An alanine, offering little more than a methyl group, lies on a helix in the middle of this binding site, with glutamate, aspartate and arginine side chains around it. The target is a DUF6966 domain-containing protein from Cnuibacter physcomitrellae, possibly just one domain of it, and the binder is a nanobody.

Target sequence: METAQEFAETCRVLSQHLAENGRADWAATFERLADRAEEADGPDRVREVASDALALYGGMGSFADLVLLASSSGSREPDERLDRLRSALHRSAVALR

Starting nanobody: DVQLVESGGGSVQAGGSLRLSCAASGRTGDIYVAAWFRQAPGKEREFVVAIILRRGRTSYADSVKGRFTISVDNAKDTVYLQMNSLKPEDTAVYYCAAVPFLPGSNDNSQYWGLGTQVTVSS

In silico complex, binder last:
């Protein structure tokens, strides 16, 4: 059901959102994961990428704790979208691990 | 470490053009992600444009679409912002941000410049 291509697409949407909100460092991380998922040669490599993505959610200062503090509108929408994308990526990575 | 220095700011009349540069120095790889933000006095910093270079994907704030263009010259380790049809509301300090790609490294550190002033008068 879940595919490496769907995982990669989620990573790229997330990456763009992070770049727009001043977190180019996290944007780069998810672009690299997307590239690895698209280039993966077989299901073992896909599981490795998914596991690496899930590792980002653990620990203090992790991706799970990330908050986007600034927005051009002063809106909570960037963090609400981040939450939705973060949840979608987590579900996708769990399915592929 | 990497250091980013913006230049090319200045004062222009409405309708004018400016080209901002953001030069990276230090131990750099190719620039992988670059962005421009701006901040007017008394306002929060706002997104202007981002580019993710491996895929050539760009995203522009609605307020600048069609007027501003981001580009990167990795031979010179420099990010550019071409600003055309400038308006008084474009007046701000412009900051660049960049993430270099270093093969064989886990370092995705983001670097910020100190900013360059752009003033657009009526």
């Amino acid at each position: 059901m879940e595919t490496a291509q769907e995982f990669a697409e989620t990573c790229r949407v997330l990456s763009q959102h992070l770049a727009e909100n001043g977190r180019a460092d996290w944007a780069a991380t998810f672009e690299r994961l997307a590239d690895r998922a698209e280039e993966a040669d077989g299901p073992d490599r896909v599981r490795e990428v998914a596991s690496d993505a899930l590792a980002l959610y653990g620990g203090m200062g992790s991706f799970a704790d990330l908050v986007l503090l600034a927005s051009s509108s002063g809106s909570r929408e960037p963090d609400e979208r981040l939450d939705r994308l973060r949840s979608a990526l987590h579900r996708s990575a769990v399915a592929l691990r | 470490d990497v250091q980013l220095v913006e230049s090319g700011g200045g004062s222009v009349q409405a309708g004018g053009s400016l080209r901002l540069s953001c030069a990276a120095s230090g131990r750099t790889g190719d620039i992988y992600v670059a962005a421009w933000f701006r901040q007017a006095p008394g306002k929060e910093r706002e997104f202007v444009v981002a580019i993710i270079l491996r895929r050539g994907r760009t995203s522009y704030a609605d307020s600048v679409k069609g007027r501003f263009t981001i580009s990167v010259d990795n031979a010179k380790d420099t990010v550019y912002l071409q600003m055309n049809s400038l308006k008084p509301e474009d007046t701000a300090v412009y900051y660049c941000a960049a993430v270099p790609f270093l093969p064989g490294s886990n370092d995705n550190s983001q670097y910020w410049g100190l900013g360059t002033q752009v003033t657009v008068s009526s």

That alanine is the target's Ala28, initially touched by the binder's Tyr32, Val33, Val99 and Asn108. Numbering runs sequentially along each chain, without an antibody scheme. All structures and outcomes here are computed predictions, and none has been checked by experiment. Each mutant is built on, and compared with, the best design so far, called the incumbent.

## Mutant 1

R55K, F101L, S105A and N108R come together. Binder Arg55 in CDR2 lies against target Arg12 and forms salt bridges with Asp35 and Glu38. In CDR3, Phe101 rests on target Arg32, Ser105 has no steady partner, and Asn108 touches Ala28 and hydrogen-bonds to Thr29.

The modelled interface deteriorates. Lys55 loses target Asp35, Leu101 only grazes Arg32, and Arg108 trades Ala28 for Asp25. Any of these losses could contribute.

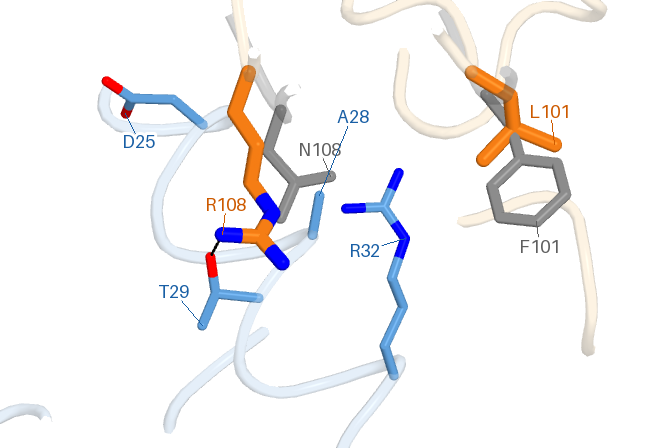
N108R and F101L near target Asp25, Ala28, Thr29 and Arg32, with old side chains gray, new ones orange and target residues blue. In every panel, a dashed line is a polar contact in that particular model; the discussion ignores those that don't recur across predictions.

## Mutant 2

I52H replaces a CDR2 isoleucine nestled against target Ser15, Gln16 and Glu31, while N108K removes the asparagine beside Ala28 and Thr29.

Predicted affinity decreases sharply, and no reliable complex emerges. A polar ring may fit the isoleucine's space poorly, though the lysine could also be responsible.

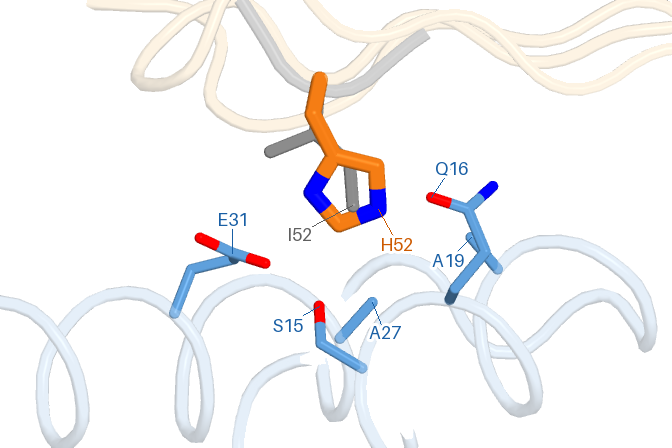
I52H, overlaid on the earlier pose, near target Ser15, Gln16 and Glu31.

## Mutant 3

This mutant combines R55Q, R57Q, F101Y and Q110Y. Both binder arginines form salt bridges, Arg57 with target Glu31. Phe101 covers target Arg32, and Gln110 in CDR3 hydrogen-bonds to the backbone of Gly22, Ala24 and Asp25.

The result is a large predicted loss, with the binder's placement uncertain. Removing both positive charges from beside an acidic patch is one plausible cause.

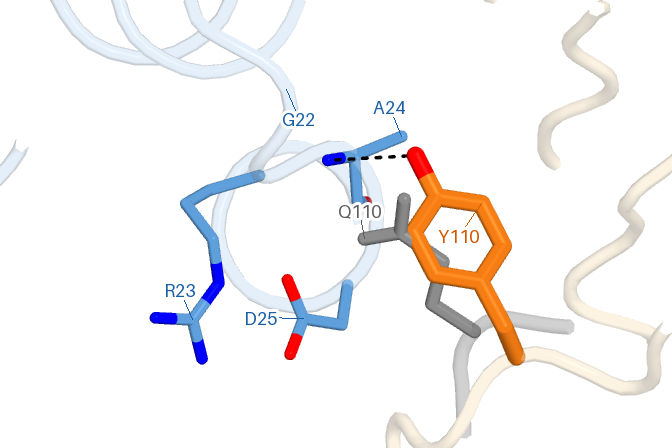
Q110Y beside target Gly22, Ala24 and Asp25.

## Mutant 4

I52T, R55W and R57G alter the CDR2 residues facing target Arg12, Ser15, Gln16 and the nearby carboxylates. S105R changes a serine with no steady contact.

The modelled interaction gets much weaker, leaving no trustworthy pose. CDR2 probably gives up too much packing and charge pairing at once.

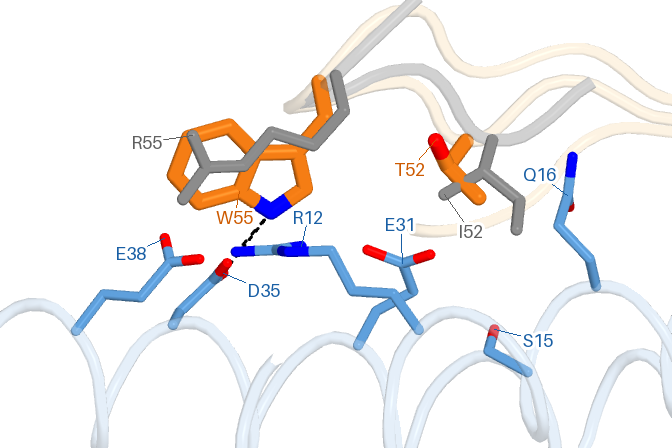
R55W and I52T near target Arg12, Gln16, Glu31 and Asp35.

## Mutant 5

V99R changes a CDR3 valine lying on target Ala24 and Ala28, and F101Y adds a hydroxyl to the ring on Arg32.

The pair is predicted to diminish binding severely, and no convincing arrangement is found. A long, charged arginine seems ill-suited to a snug spot over methyl groups, although the tyrosine is not tested alone.

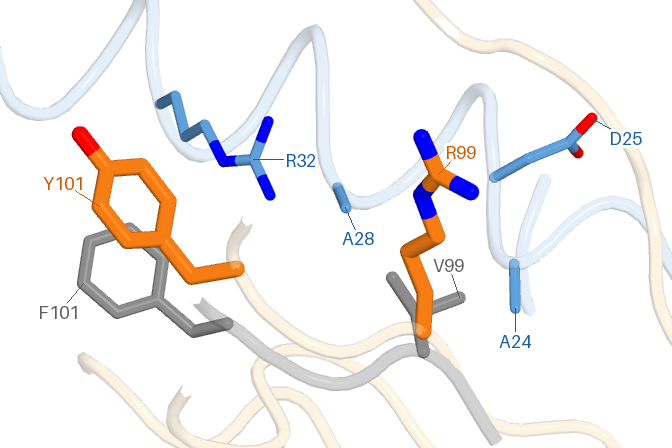
V99R and F101Y with target Ala24, Ala28 and Arg32.

## Mutant 6

Y32W enlarges the CDR1 ring that meets target Ala28, Glu31 and Arg32. I52L moves the branch of the side chain against Ser15, Gln16 and Glu31.

Predicted affinity decreases. Trp32 keeps target Ala28 and Arg32, and Leu52 keeps only Gln16. Neither reaches Glu31, suggesting that shape matters here as well as hydrophobicity.

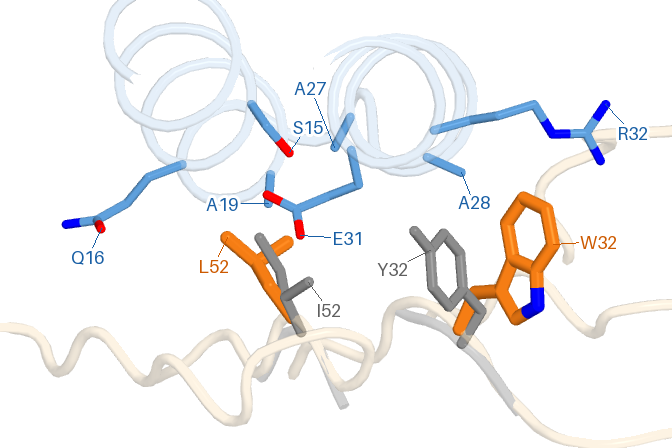
Y32W and I52L among target Gln16, Ala28, Glu31 and Arg32.

## Mutant 7

P100V and F101I change neighbours in CDR3. Pro100 has no steady contact, while Phe101 leans on target Arg32.

The modelled interface improves, and this mutant becomes the incumbent. Ile101 still meets target Arg32, so an aromatic ring is dispensable, and Val100 has no steady partner. Binder Ser59 gains a hydrogen bond to target Gln16. The contacts do not clearly explain the gain; the loop may simply settle better.

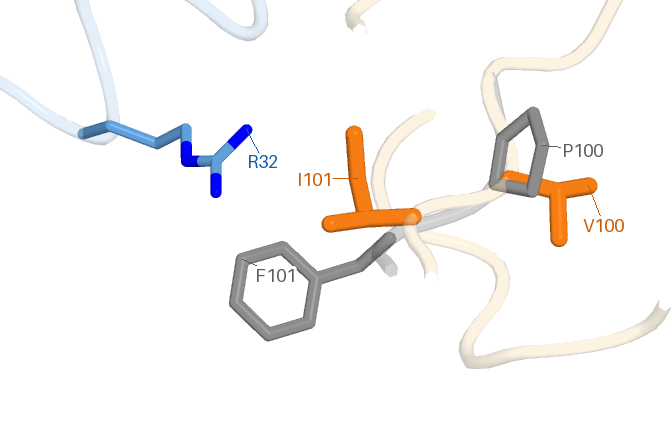
F101I and P100V with target Arg32.

## Mutant 8

The substitutions are V33E, R55D, R57G and D107W. Val33 in CDR1 covers target Ala24 and Ala28, the two arginines pair with target carboxylates, and Asp107 makes no steady contact.

A steep predicted loss follows, without a dependable pose. Glu33 would bury a charge against alanines and Asp55 would face other acids, both likely liabilities.

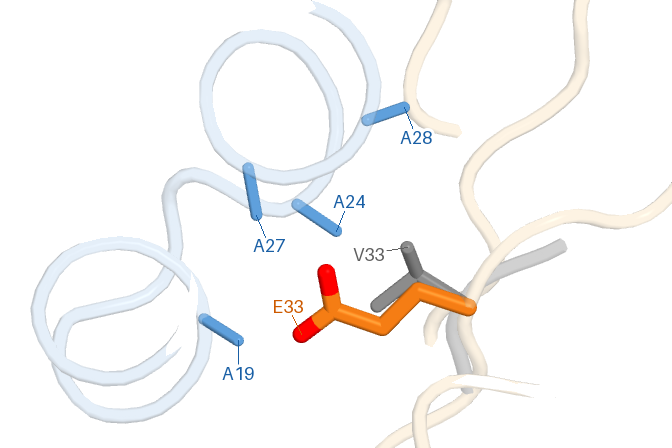
V33E, overlaid on the earlier pose, near target Ala24, Ala27 and Ala28.

## Mutant 9

Y32R replaces the tyrosine that touches target Ala28, Glu31 and Arg32 and now hydrogen-bonds to Asp35. I101M changes another binder residue on target Arg32.

The modelled interface deteriorates badly, and docking becomes uncertain. The new arginine may be repelled by the target's Arg32, and flexible methionine may support it less well than isoleucine.

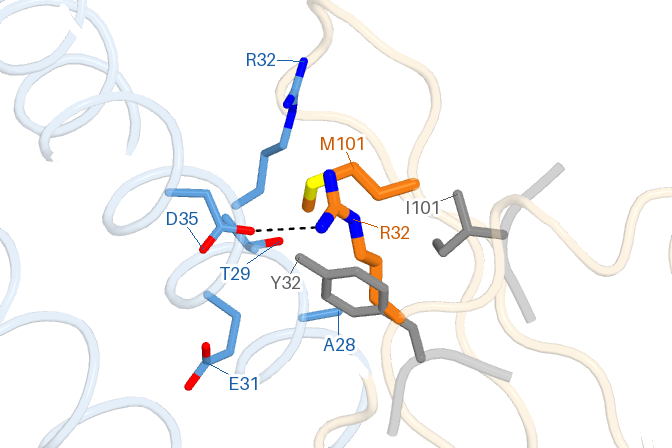
Y32R and I101M near target Ala28, Glu31, Arg32 and Asp35.

## Mutant 10

R57I removes a salt bridge to target Glu31. N108P replaces an asparagine that now touches target Asp25 and Ala28 and hydrogen-bonds to Thr29 and Arg32.

Together they are predicted to boost binding, and both are carried forward. Ile57 settles against target Gln16, Pro108 against Asp25, and binder Val33 extends to Ala27. Removing a positive charge near target Arg12, or stiffening CDR3 with proline, may outweigh the lost polar bonds.

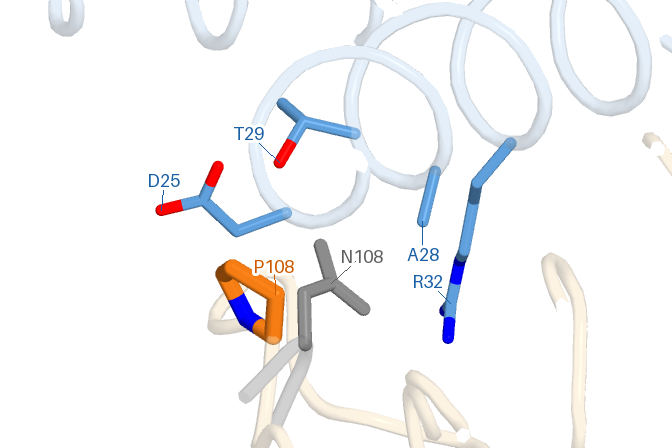
N108P beside target Asp25, Ala28, Thr29 and Arg32.

## Mutant 11

G29S and A34V alter CDR1 positions without steady contacts. S59L changes a CDR2 serine against target Glu20, and Q110M a glutamine that by now only brushes Asp25.

The modelled interaction gets stronger, and all four enter the incumbent. Leu59 spans target Gln16, Ala19 and Glu20, and framework Phe47 gains Ala19 and Glu20. Ser29 and Val34 lack steady partners, and Met110 hardly reaches the target. Added nonpolar packing around Ala19 is the likeliest explanation, though it is not isolated.

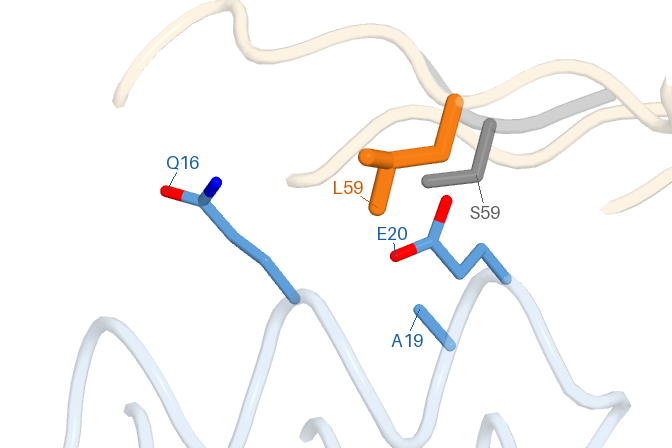
S59L against target Gln16, Ala19 and Glu20.

## Mutant 12

Y32W and V99L enlarge two binder residues that share target Ala28. Tyr32 also meets Glu31 and Arg32, and Val99 meets Ala24 and Asp25.

Predicted affinity decreases greatly, with no credible complex. Extra bulk may hold the binder away from the helix, consistent with the earlier mutants that enlarged either position.

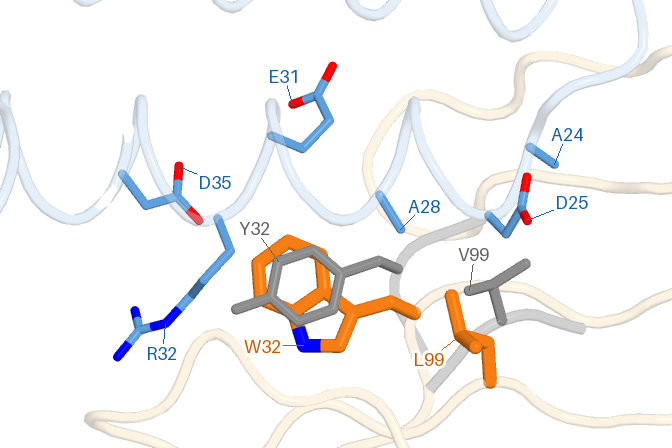
Y32W and V99L near target Ala24, Ala28, Glu31 and Arg32.

## Mutant 13

V33T swaps a methyl for a hydroxyl over target Ala24, Ala27 and Ala28. S105A changes a serine whose backbone now hydrogen-bonds to target Arg32.

The predicted loss is large, and the pose is unresolved. Alanine retains the backbone groups, so suspicion falls on a hydroxyl stranded among methyls, although a change in CDR3 shape remains possible.

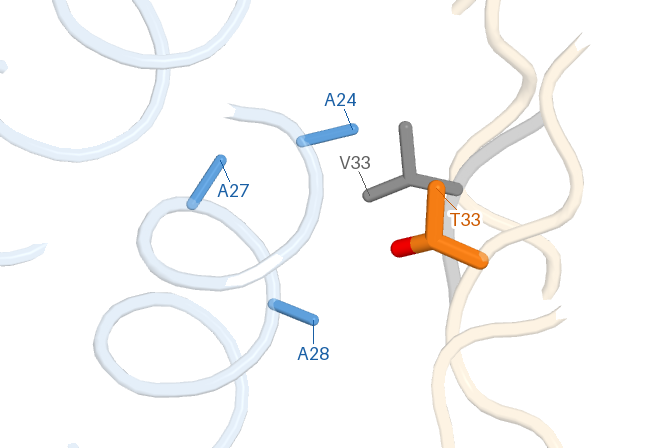
V33T over target Ala24, Ala27 and Ala28.

## Mutant 14

R55K, L59D, S105E and N106K arrive together. Arg55 now bonds to target Gln16 and Glu31, and Leu59 covers Gln16, Ala19 and Glu20. Ser105's backbone holds target Arg32, while Asn106 in CDR3 hydrogen-bonds to Arg36 and Asp52.

The modelled interaction gets far weaker, and the binder finds no clear seat. Like charges may contribute, with Asp59 beside target Glu20 and Lys106 beside Arg36.

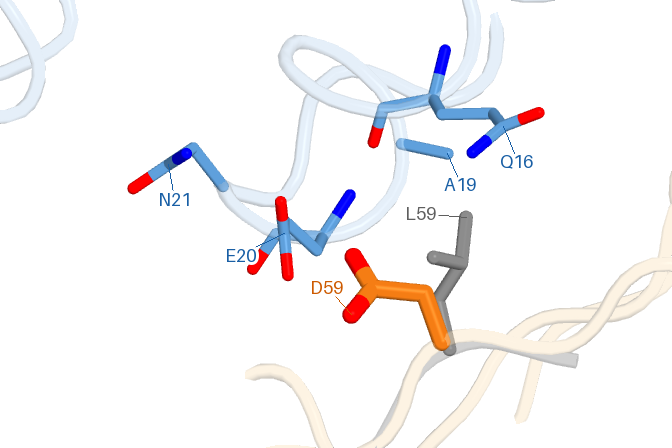
L59D, overlaid on the earlier pose, near target Gln16, Ala19 and Glu20.

## Mutant 15

R55T shortens the arginine reaching target Gln16 and Glu31. N106V replaces the amide bonded to target Arg36 and Asp52.

These substitutions are predicted to diminish binding heavily, and yield no reliable structure. Threonine cannot form a salt bridge and valine's side chain cannot hydrogen-bond, so polar anchors in both loops probably disappear.

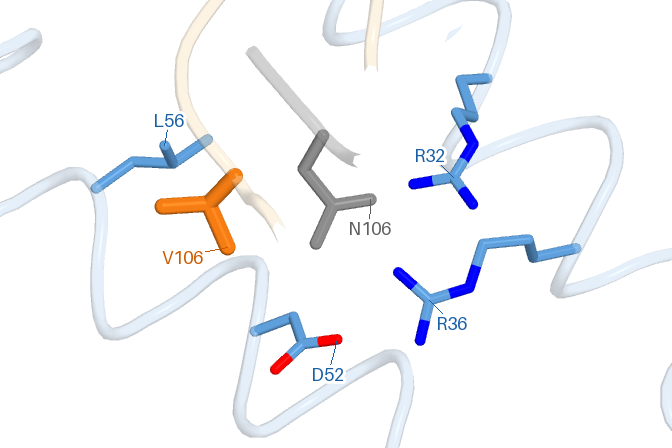
N106V near target Arg32, Arg36 and Asp52.

## Mutant 16

V33L lengthens the side chain on target Ala24, Ala27 and Ala28. L59N puts an amide in place of the leucine on Gln16, Ala19 and Glu20.

The modelled interface deteriorates markedly. Leu33 loses target Ala27, Asn59 retains only Ala19, and binder residues 52, 55 and 57 all lose contacts with Gln16. CDR2 appears to slip, and a new salt bridge from its Arg54 to target Glu39 does not compensate.

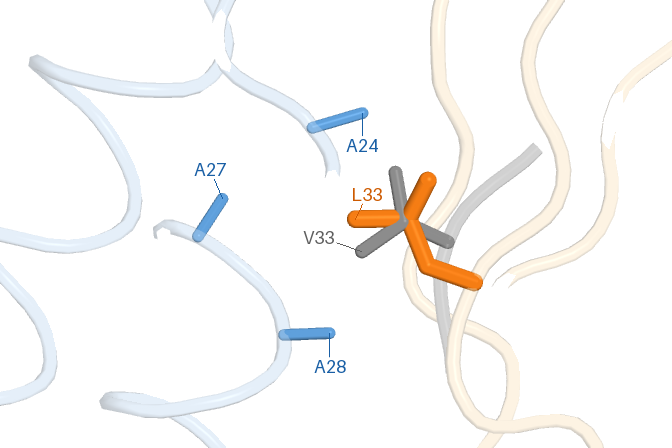
V33L over target Ala24, Ala27 and Ala28.

## Mutant 17

I57R and L59S restore two starting residues. Ile57 and Leu59 both lie on target Gln16, and Leu59 also covers Ala19 and Glu20.

Predicted affinity decreases substantially. Arg57 regains target Glu31 but sits near the like-charged Arg12, and Ser59 hydrogen-bonds to Gln16. Meanwhile binder Arg55 loses Gln16 and Glu31, turning to Glu38. This stretch of helix seems to prefer nonpolar cover from the pair to extra polar bonds.

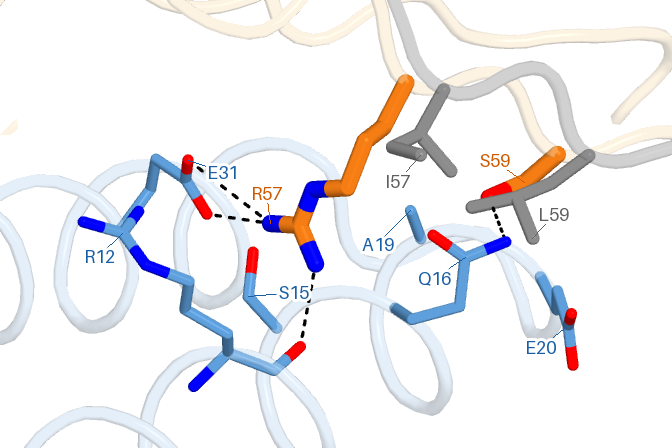
L59S and I57R near target Arg12, Gln16, Glu20 and Glu31.

## Mutant 18

N106W and P108Y put aromatic rings into CDR3, where Asn106 bonds to target Arg36 and Asp52 and Pro108 rests on Asp25.

The modelled interaction gets considerably weaker. Trp106 touches target Leu56 in place of the polar partners, and Tyr108 adds a hydrogen bond to Asp25. These contacts apparently cannot replace the asparagine's bonds or the proline's rigidity.

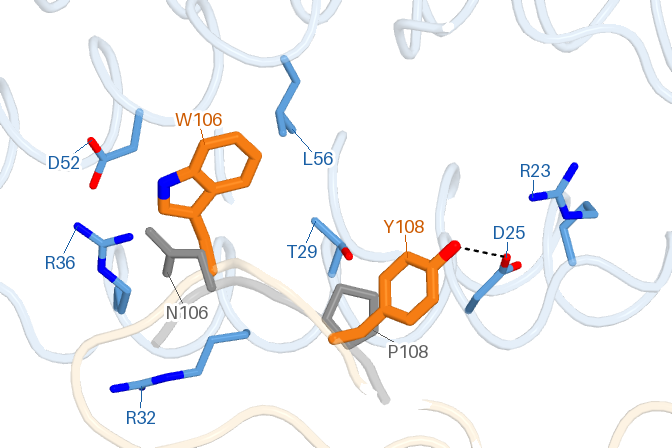
N106W and P108Y near target Asp25, Arg36, Asp52 and Leu56.

## What the target wants

The best design is mutant 11, which carries G29S, A34V, R57I, S59L, P100V, F101I, N108P and Q110M. Its interface is modelled with confidence, and its predicted binding is far stronger than the starting nanobody's.

Final nanobody: DVQLVESGGGSVQAGGSLRLSCAASGRTSDIYVVAWFRQAPGKEREFVVAIILRRGITLYADSVKGRFTISVDNAKDTVYLQMNSLKPEDTAVYYCAAVVILPGSNDPSMYWGLGTQVTVSS

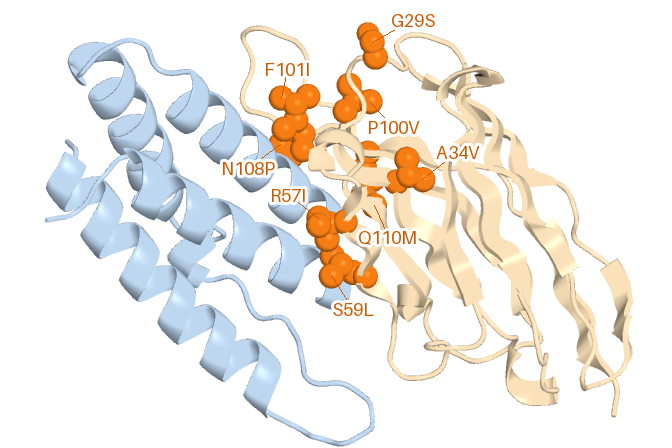
The final complex, with the target pale blue, the binder pale orange and side chains that differ from the start as orange spheres.

Because substitutions always come in groups, preferences at single positions are inferences. The predictions favor compact valines at binder positions 33 and 99 over target Ala24 and Ala28, with Tyr32 and Ile101 against target Arg32 and Pro108 against Asp25. Along the neighbouring helix they favor aliphatic cover of target Gln16, Ala19 and Glu20 by Ile52, Ile57 and Leu59, supported by framework Phe47.

Around this packing, the favored polar anchors run from binder Arg55 to target Gln16 and Glu31, from Arg54 to Asp35, from the Ser105 backbone to Arg32, and from Asn106 to Arg36 and Asp52. The predictions argue against bulk or polarity over the target's alanines, against returning binder positions 57 and 59 to polar residues, and against giving up Arg55 or Asn106.